# Mutating a minibinder against a Rhodococcus MarR-type protein

The binder covers a mostly helical surface on an HTH MarR-type domain-containing protein from an unclassified Rhodococcus. That surface takes in the target's N-terminus, a lysine and leucine further along, and a long run of mixed nonpolar and charged residues toward the C-terminus.

Target sequence, possibly one domain of the protein: MTQYTVLLTLSDVPDMSGAQLARSCGVTQQSMAGVLNGLHRKRLIARQQSDTHGRVVLSNITSEGSLVLGRALIDVERVERTLAGSFTPEEHAAFCDFLVRTSAVFTGDALD

Starting binder, a 94-residue minibinder: SNMGFAYLFEPSDLEEILSKLRKAAKQAPKGSPARKPAEELVAIVEELIENPDDPKVRKKNYDKAVDAGKRLIKAGPKSMKLVVLALLAAMRAN

Predicted structure:
């Protein structure tokens, strides 16, 4: 479930480090490294070295990652219409927070 | 193959959803309208876990999960909306 939230974050904010993503999602850098490795194996993100920070690896969503995310957003939207009607921005934010916290608790890696 | 929400869904996510649904069923008072739909969703998730790569299991259970999900959302804790939403989004993908 954290993979969805990471792709959503990268679709909005390019060039994020593992440390930045870990803070954004409320998980440890070690937990985020596992999530990013999985996304990279699926070719949903690309990694590049920062021009300004030298040794820092930055992540960006790929074209394939954007297509997968777009289809995932459609799946979530259609299920909400089936259940109760459109998401509010607050309900979508709560859903993303739920996905991250569920994954972090399951891995034993909660920052809250 | 479908590359939607289910592609971003990990096997451990089903175990966590199962844990939350079992808790909802156990905490529902006897005779509560939330108990039966929570138990129906538990059974569906158990079958999904036993058959992780079989899209026919998802397809045959989707309408049942929608029906039970609506009843659980109406009668159960507000947090069940997010649990049901994650489950159904994962089931739509295949």
């Amino acid at each position: 479930m954290t993979q969805y939230t990471v792709l959503l974050t990268l679709s909005d904010v390019p060039d994020m480090s593992g440390a930045q993503l870990a803070r954004s999602c409320g998980v440890t850098q070690q937990s985020m490294a596992g999530v990013l490795n999985g996304l990279h194996r699926k070719r949903l993100i690309a990694r590049q070295q920062s021009d300004t920070h030298g040794r820092v690896v930055l992540s960006n969503i790929t074209s394939e990652g954007s297509l997968v995310l777009g289809r995932a957003l459609i799946d979530v939207e259609r299920v909400e219409r089936t259940l109760a009607g459109s998401f509010t921005p607050e309900e979508h934010a709560a859903f993303c927070d739920f996905l991250v916290r569920t994954s972090a608790v399951f891995t034993g890696d909660a920052l809250d | 193959s479908n590359m939607g929400f289910a592609y971003l869904f990990e096997p451990s996510d089903l175990e966590e959803i199962l844990s939350k649904l079992r808790k909802a069923a156990k905490q529902a008072p006897k005779g509560s309208p939330a108990r039966k739909p929570a138990e129906e969703l538990v059974a569906i998730v158990e079958e999904l876990i036993e058959n992780p790569d079989d899209p026919k299991v998802r397809k045959k259970n989707y309408d049942k999960a929608v029906d039970a999900g609506k009843r659980l959302i109406k009668a159960g804790p507000k947090s069940m909306k997010l649990v049901v939403l994650a489950l159904l989004a994962a089931m739509r993908a295949n």

All structures and binding outcomes here come from computation, and none has been measured. Mutations always refer to the binder. Each design is made from and compared with the template, the best design up to that point.

## S12Y and R92K

Binder S12, in helix 1, has no lasting contact, while loop residue R92 forms a salt bridge with target D75 and lies against V79 and the like-charged R78. What do tyrosine and lysine do here?

They are predicted to improve binding, and this design becomes the template. Y12 grazes target Q3 and V35, and K92 has no stable partner. Binder M3 gains target L67, while binder E10 loses its hydrogen bond to target Q3. Less repulsion from R78 may help, but the contacts offer no clear explanation.

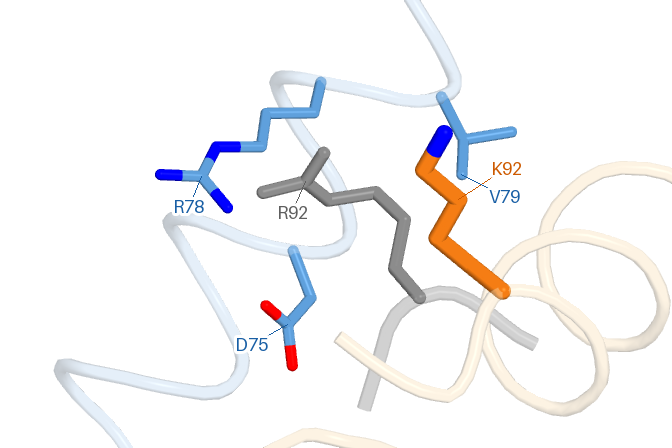
R92K beside target D75, R78 and V79, with the old side chain gray, the new one orange and target residues blue. Dashes in these pictures mark polar contacts in a single prediction; the text follows the consensus of the predictions, so the two can differ.

## Y7I and Y12M

Binder Y7, in the N-terminal loop, rests on target K42, L44 and V68 and makes a backbone hydrogen bond to K42. Y12 only brushes the target. Can aliphatic side chains replace both rings?

The model finds this design far less likely to bind and cannot place it reliably. Y7 has more to lose, so its replacement is the likelier cause.

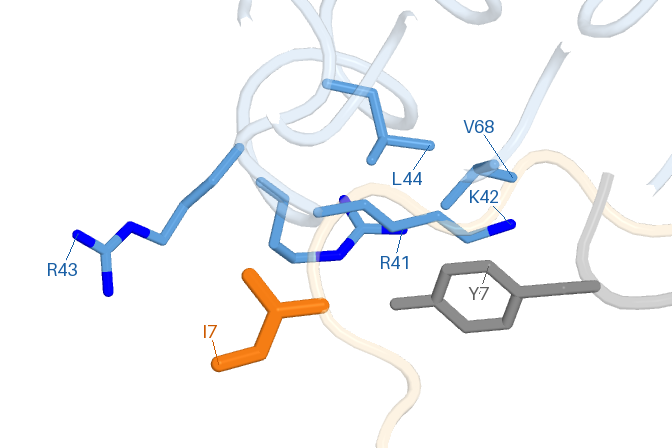
Y7I laid onto the template's pose, near target K42, L44 and V68.

## Y62M, I73L, K81I and L85W

In binder helix 3, Y62 grazes target V79, and I73 meets L83 and F87. In helix 4, K81 touches target F87, and L85 lies on V76, V79, E80 and F95. How does this nonpolar set fare?

It is predicted to impair binding greatly. M62 makes no lasting contact, L73 loses target L83, I81 adds E91, and W85 loses E80. Tryptophan may be too bulky, though any of the four could contribute.

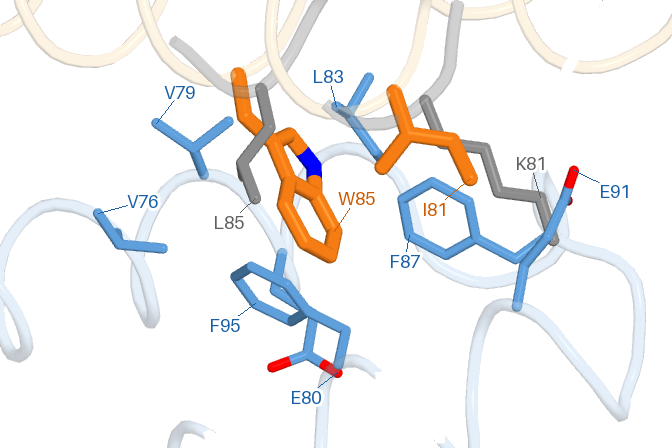
L85W and K81I with target V76, V79, E80, F87, E91 and F95.

## L8K and L82M

Binder L8, in the loop, nestles among target Q3, Y4, L7 and V68, and L82 in helix 4 touches M1. What happens with lysine and methionine?

Predicted binding falls sharply, and no dependable pose emerges. A charge in the largely nonpolar site around L8 is a plausible cause.

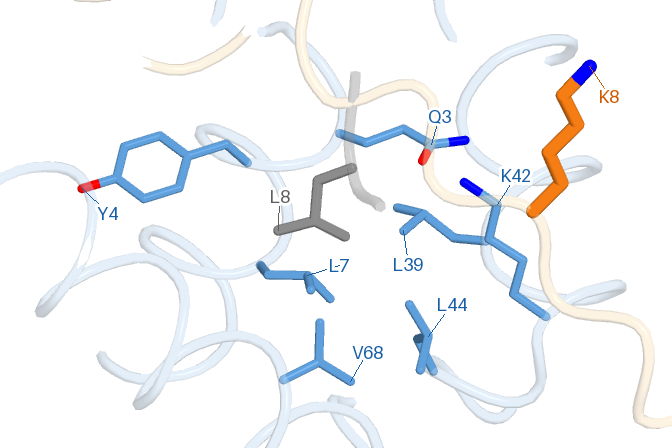
L8K laid onto the template's pose, among target Q3, Y4, L7 and V68.

## Y12S, I73V, L85M and A86T

Binder Y12 skims target Q3 and V35, I73 meets L83 and F87, L85 covers V76, V79, E80 and F95, and A86 touches M1. Do these substitutions suit the surface?

By the model, this design is less likely to bind. S12, V73 and T86 lack stable contacts, and M85 trades target V76 for L83. Binder E10 regains its hydrogen bond to target Q3, but binder D13 loses one to the backbone of target M1. Thinner nonpolar packing may explain the decline.

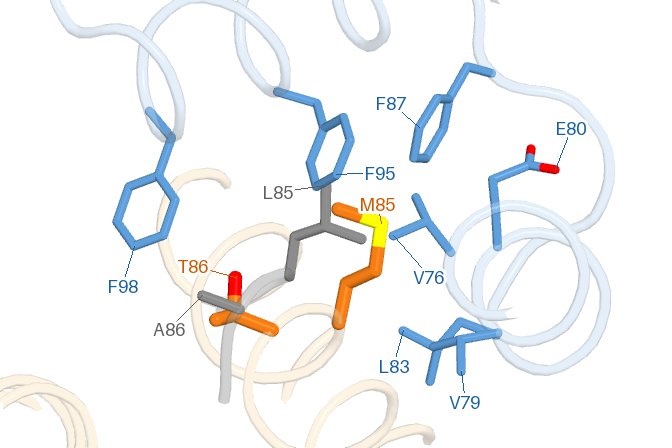
L85M and A86T with target V76, V79, E80, L83 and F95.

## L82H and A86F

Binder L82 and A86, a turn apart in helix 4, both touch target M1. Is there room for two rings?

The pair is predicted to improve binding and joins the template. H82 has no lasting contact, while F86 reaches target Y4. Packing between those aromatic rings could account for the gain, although neither mutation is tested alone.

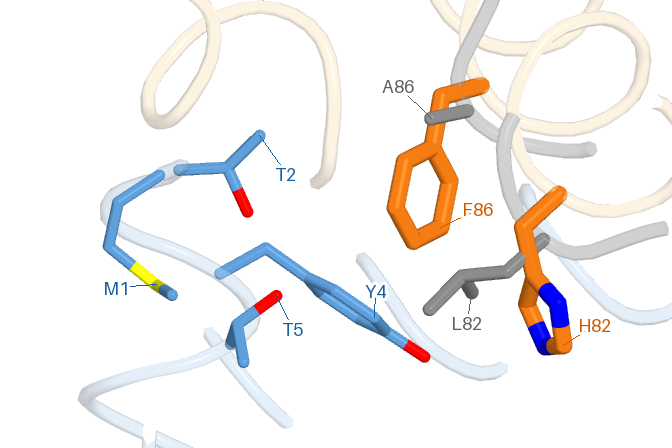
A86F and L82H near target M1, T2, Y4 and T5.

## Y7D and Y12I

Binder Y7 lies across target K42, L44 and V68, and Y12 brushes M1, Q3 and V35. What comes of an acid near the target's lysine, with isoleucine at 12?

The model rates binding as much less likely. D7 keeps the backbone hydrogen bond to target K42 but loses the packing and forms no salt bridge, and I12 has no stable partner. New contacts from binder S1, M3 and F9 apparently cannot make up for the ring.

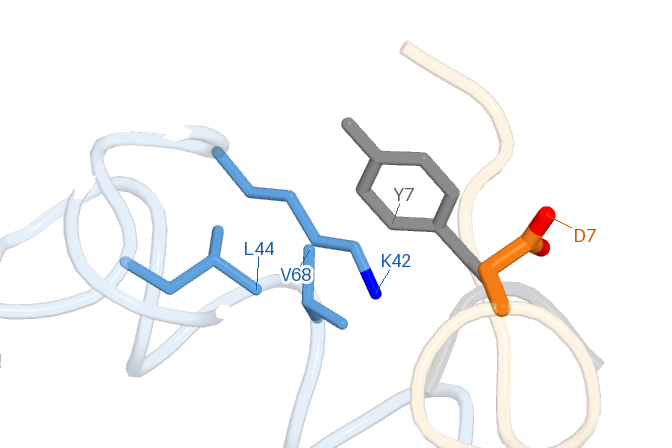
Y7D beside target K42, L44 and V68.

## L8M and I73F

Binder L8 sits among target Q3, Y4, L7 and V68, while I73 rests on L83. Does it matter which nonpolar side chains fill these places?

These two are predicted to impair binding severely. M8 keeps the same neighbors, and F73 leaves target L83 for F87 and F95. The contacts do not settle why, but flexible methionine may fit less snugly, or the ring may disturb helix 3.

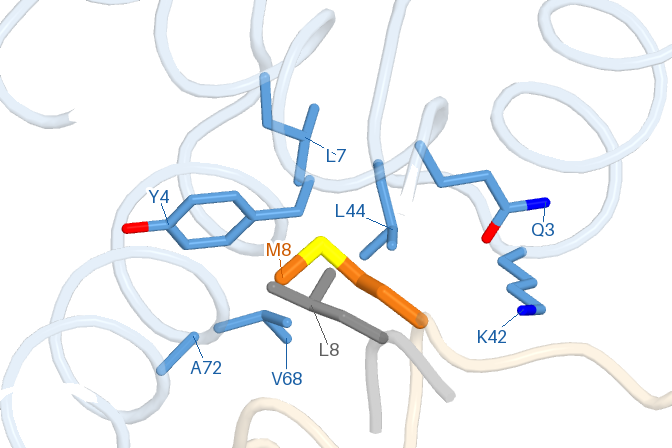
L8M among target Q3, Y4, L7 and V68.

## D13K and L85K

Binder D13, in helix 1, touches target T2, and L85 lies on V76, V79 and E80. How do two lysines fare, one of them near a glutamate?

The design is far less likely to bind, by the model, and has no trustworthy pose. Burying a charge against the valines probably costs more than E80 could repay, and the charge reversal at 13 may add to that.

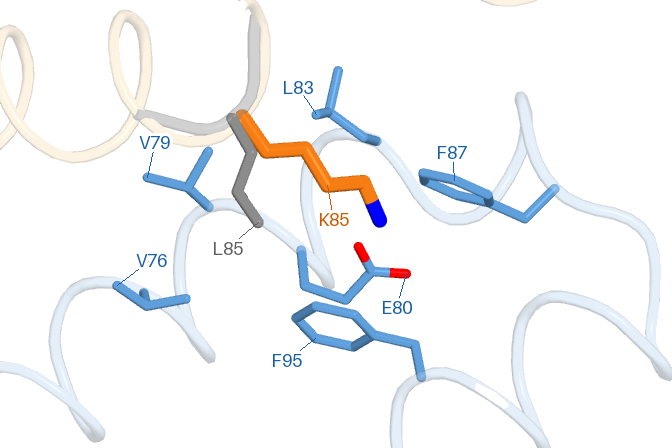
L85K laid onto the template's pose, near target V76, V79 and E80.

## Y7I and L88V

Binder Y7 covers target K42, L44 and V68, and L88 in helix 4 spans V79 and L83. Will smaller, branched side chains serve?

A large loss of binding is predicted. I7 retains the backbone hydrogen bond but packs only against target V68, and V88 reaches only V79. Although binder L85 picks up target L83, both replacements seem too short.

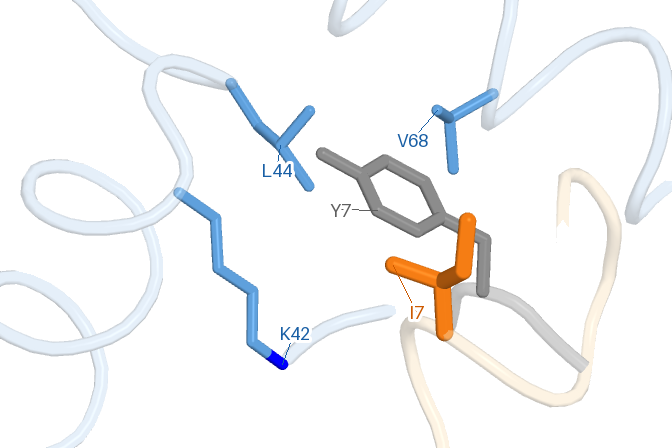
Y7I beside target K42, L44 and V68.

## G4N, F5M, Y7R and K81M

In the binder's loop, G4 skims target V68, R71, A72 and D75. F5 packs against target Y4, A72, D75 and V76, with a backbone hydrogen bond to D75, and Y7 holds K42, L44 and V68. Binder K81 has no lasting contact. What follows when all four change?

Binding becomes much less likely in the model, which finds no reliable placement. Losing both rings is a likely cause, and arginine near target K42 may add repulsion.

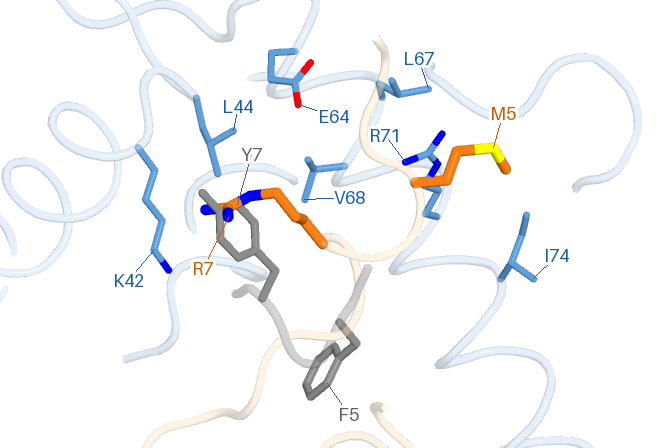
Y7R and F5M laid onto the template's pose, near target K42, L44, V68 and R71.

## Y7D and V66W

Binder Y7 rests on target K42, L44 and V68, and V66 in helix 3 touches T82. What if one site gives up a ring and the other gains one?

The exchange is predicted to impair binding. D7 keeps only its backbone hydrogen bond, while W66 reaches target T82 and L83. The pose shifts: binder K70 and I73 leave target L83, K70 engages target S86, and binder M3 meets target V68. The lost tyrosine packing probably outweighs these gains.

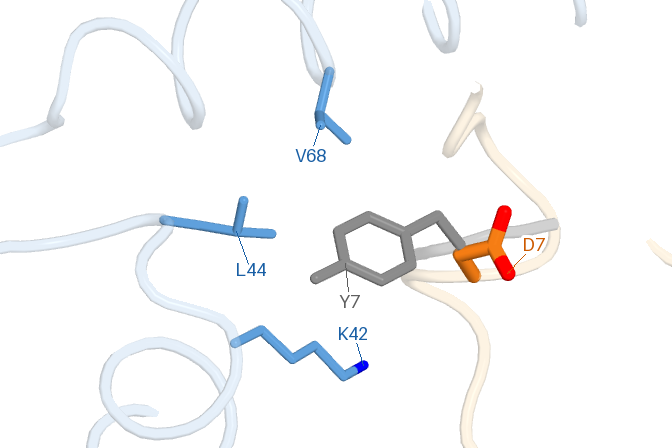
Y7D with target K42, L44 and V68.

## Y12S, I17F, Q27E and A93P

In binder helix 1, Y12 grazes target M1, Q3 and V35, while I17 and Q27 have no stable partners. A93, in the C-terminal loop, brushes target D75. What can mutations at these fringes do?

Together they make binding more likely, by the model, and give the new template. F17 just reaches target T2, and the other three make no lasting contact. Binder F9 gains target T2, and binder K92 forms a salt bridge with target D75. Proline may steady the loop beside K92, but no mutation can be credited separately.

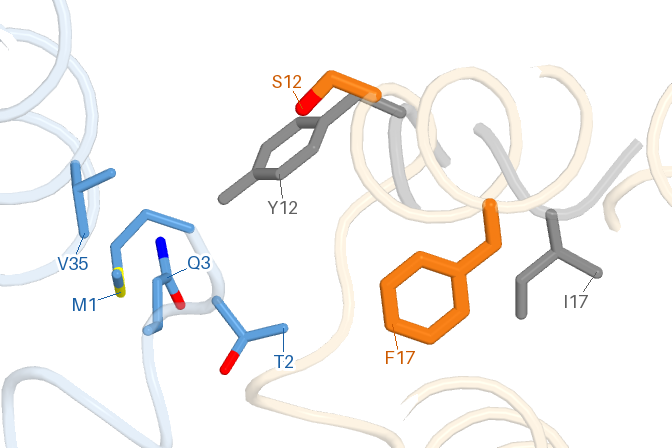
Y12S and I17F near target M1, T2, Q3 and V35.

## Y7L, E16Q, L85F and F86I

Binder Y7 covers target K42, L44 and V68, and E16 hydrogen-bonds to the backbone of M1. Binder L85 lies on target V76, V79 and E80, and F86 on Y4. Can leucine, glutamine, phenylalanine and isoleucine take over?

Predicted binding drops steeply, with no convincing pose. Reshaping three packing residues at once probably spoils the fit.

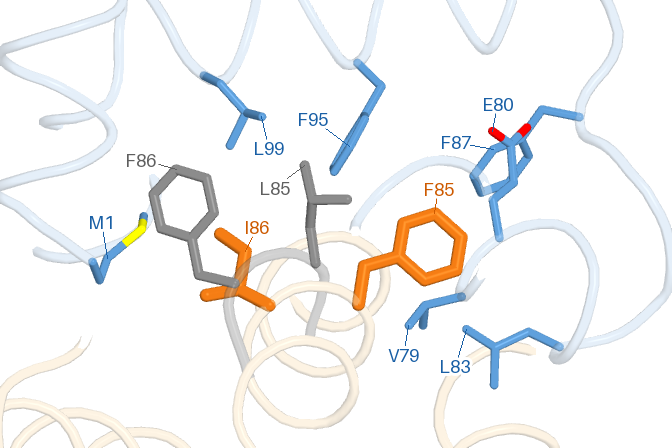
L85F and F86I laid onto the template's pose, near target M1, V79, E80, L83 and F95.

## Y7I and D13N

Binder Y7 again meets target K42, L44 and V68, and D13 touches T2. How does isoleucine at 7 fare alongside an amide at 13?

This design is predicted to bind far worse and cannot be placed with confidence. Asparagine preserves aspartate's shape, so the missing tyrosine is the stronger suspect.

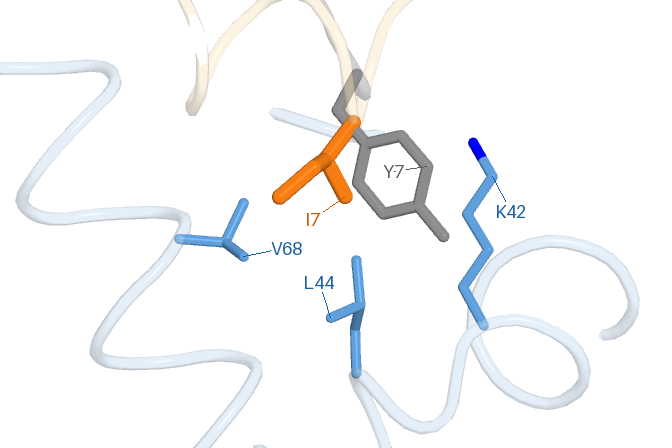
Y7I laid onto the template's pose, by target K42, L44 and V68.

## Y62H and L88R

Binder Y62 lightly touches target V79, and L88 packs against V79 and L83. Does this patch accept polar side chains?

The mutations are predicted to impair binding greatly, leaving no reliable pose. Arginine would bring a charge onto nonpolar residues, close to target R78, which may be the main cost.

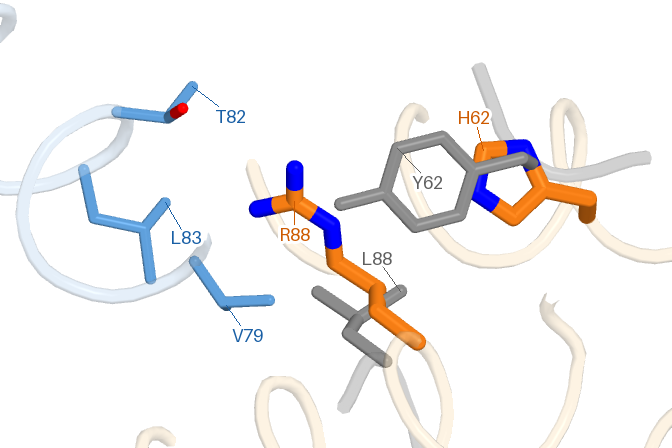
L88R and Y62H laid onto the template's pose, near target V79, T82 and L83.

## F5H and K74A

Binder F5 sits among target Y4, A72, D75 and V76, and K74 in helix 3 grazes E91. What happens with a different ring and a shorter side chain?

By the model, binding is far less likely, and the pose is uncertain. Smaller and more polar, histidine probably fills the site less well than phenylalanine.

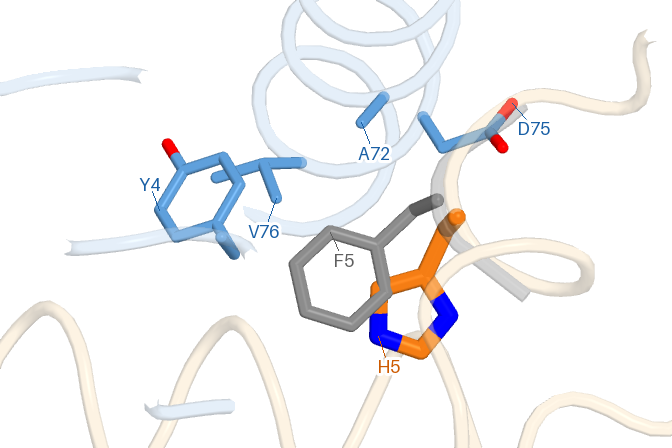
F5H laid onto the template's pose, among target Y4, A72, D75 and V76.

## What the target asks of a binder

The best design is the template formed by Y12S, I17F, Q27E and A93P. It also carries L82H, A86F and R92K, with position 12 back at its original serine. It is predicted to bind far better than the starting binder, with a confidently modelled interface.

Final sequence: SNMGFAYLFEPSDLEEFLSKLRKAAKEAPKGSPARKPAEELVAIVEELIENPDDPKVRKKNYDKAVDAGKRLIKAGPKSMKHVVLFLLAAMKPN

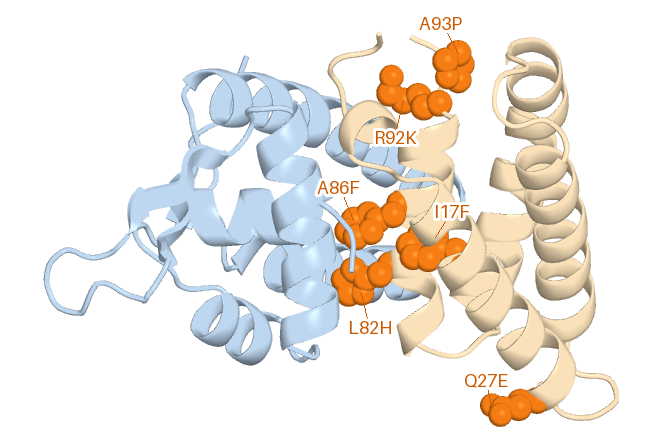
The final complex, with the target pale blue, the binder pale orange and side chains that differ from the start as orange spheres.

Because mutations always come in groups, preferences at single positions are inferences. The predictions favor a binder loop with phenylalanine at 5 against target Y4, A72 and V76, tyrosine at 7 across K42, L44 and V68, and leucine at 8 beside Y4 and L7. Backbone hydrogen bonds to target D75 and K42 accompany this packing, but the one to K42 appears insufficient without the tyrosine ring.

On the helices, the predictions favor isoleucine at binder position 73 and leucines at 85 and 88, covering target V76, V79 and L83, with phenylalanine at 86 against target Y4. Charges fit at the edges, where binder K92 pairs with target D75 and binder E10 with target K42.

The model disfavors designs that put charge into the nonpolar sites, replace the loop's rings at 5 and 7, or resize the aliphatic residues that already fit. Lightly engaged positions at the rim appear to offer more freedom.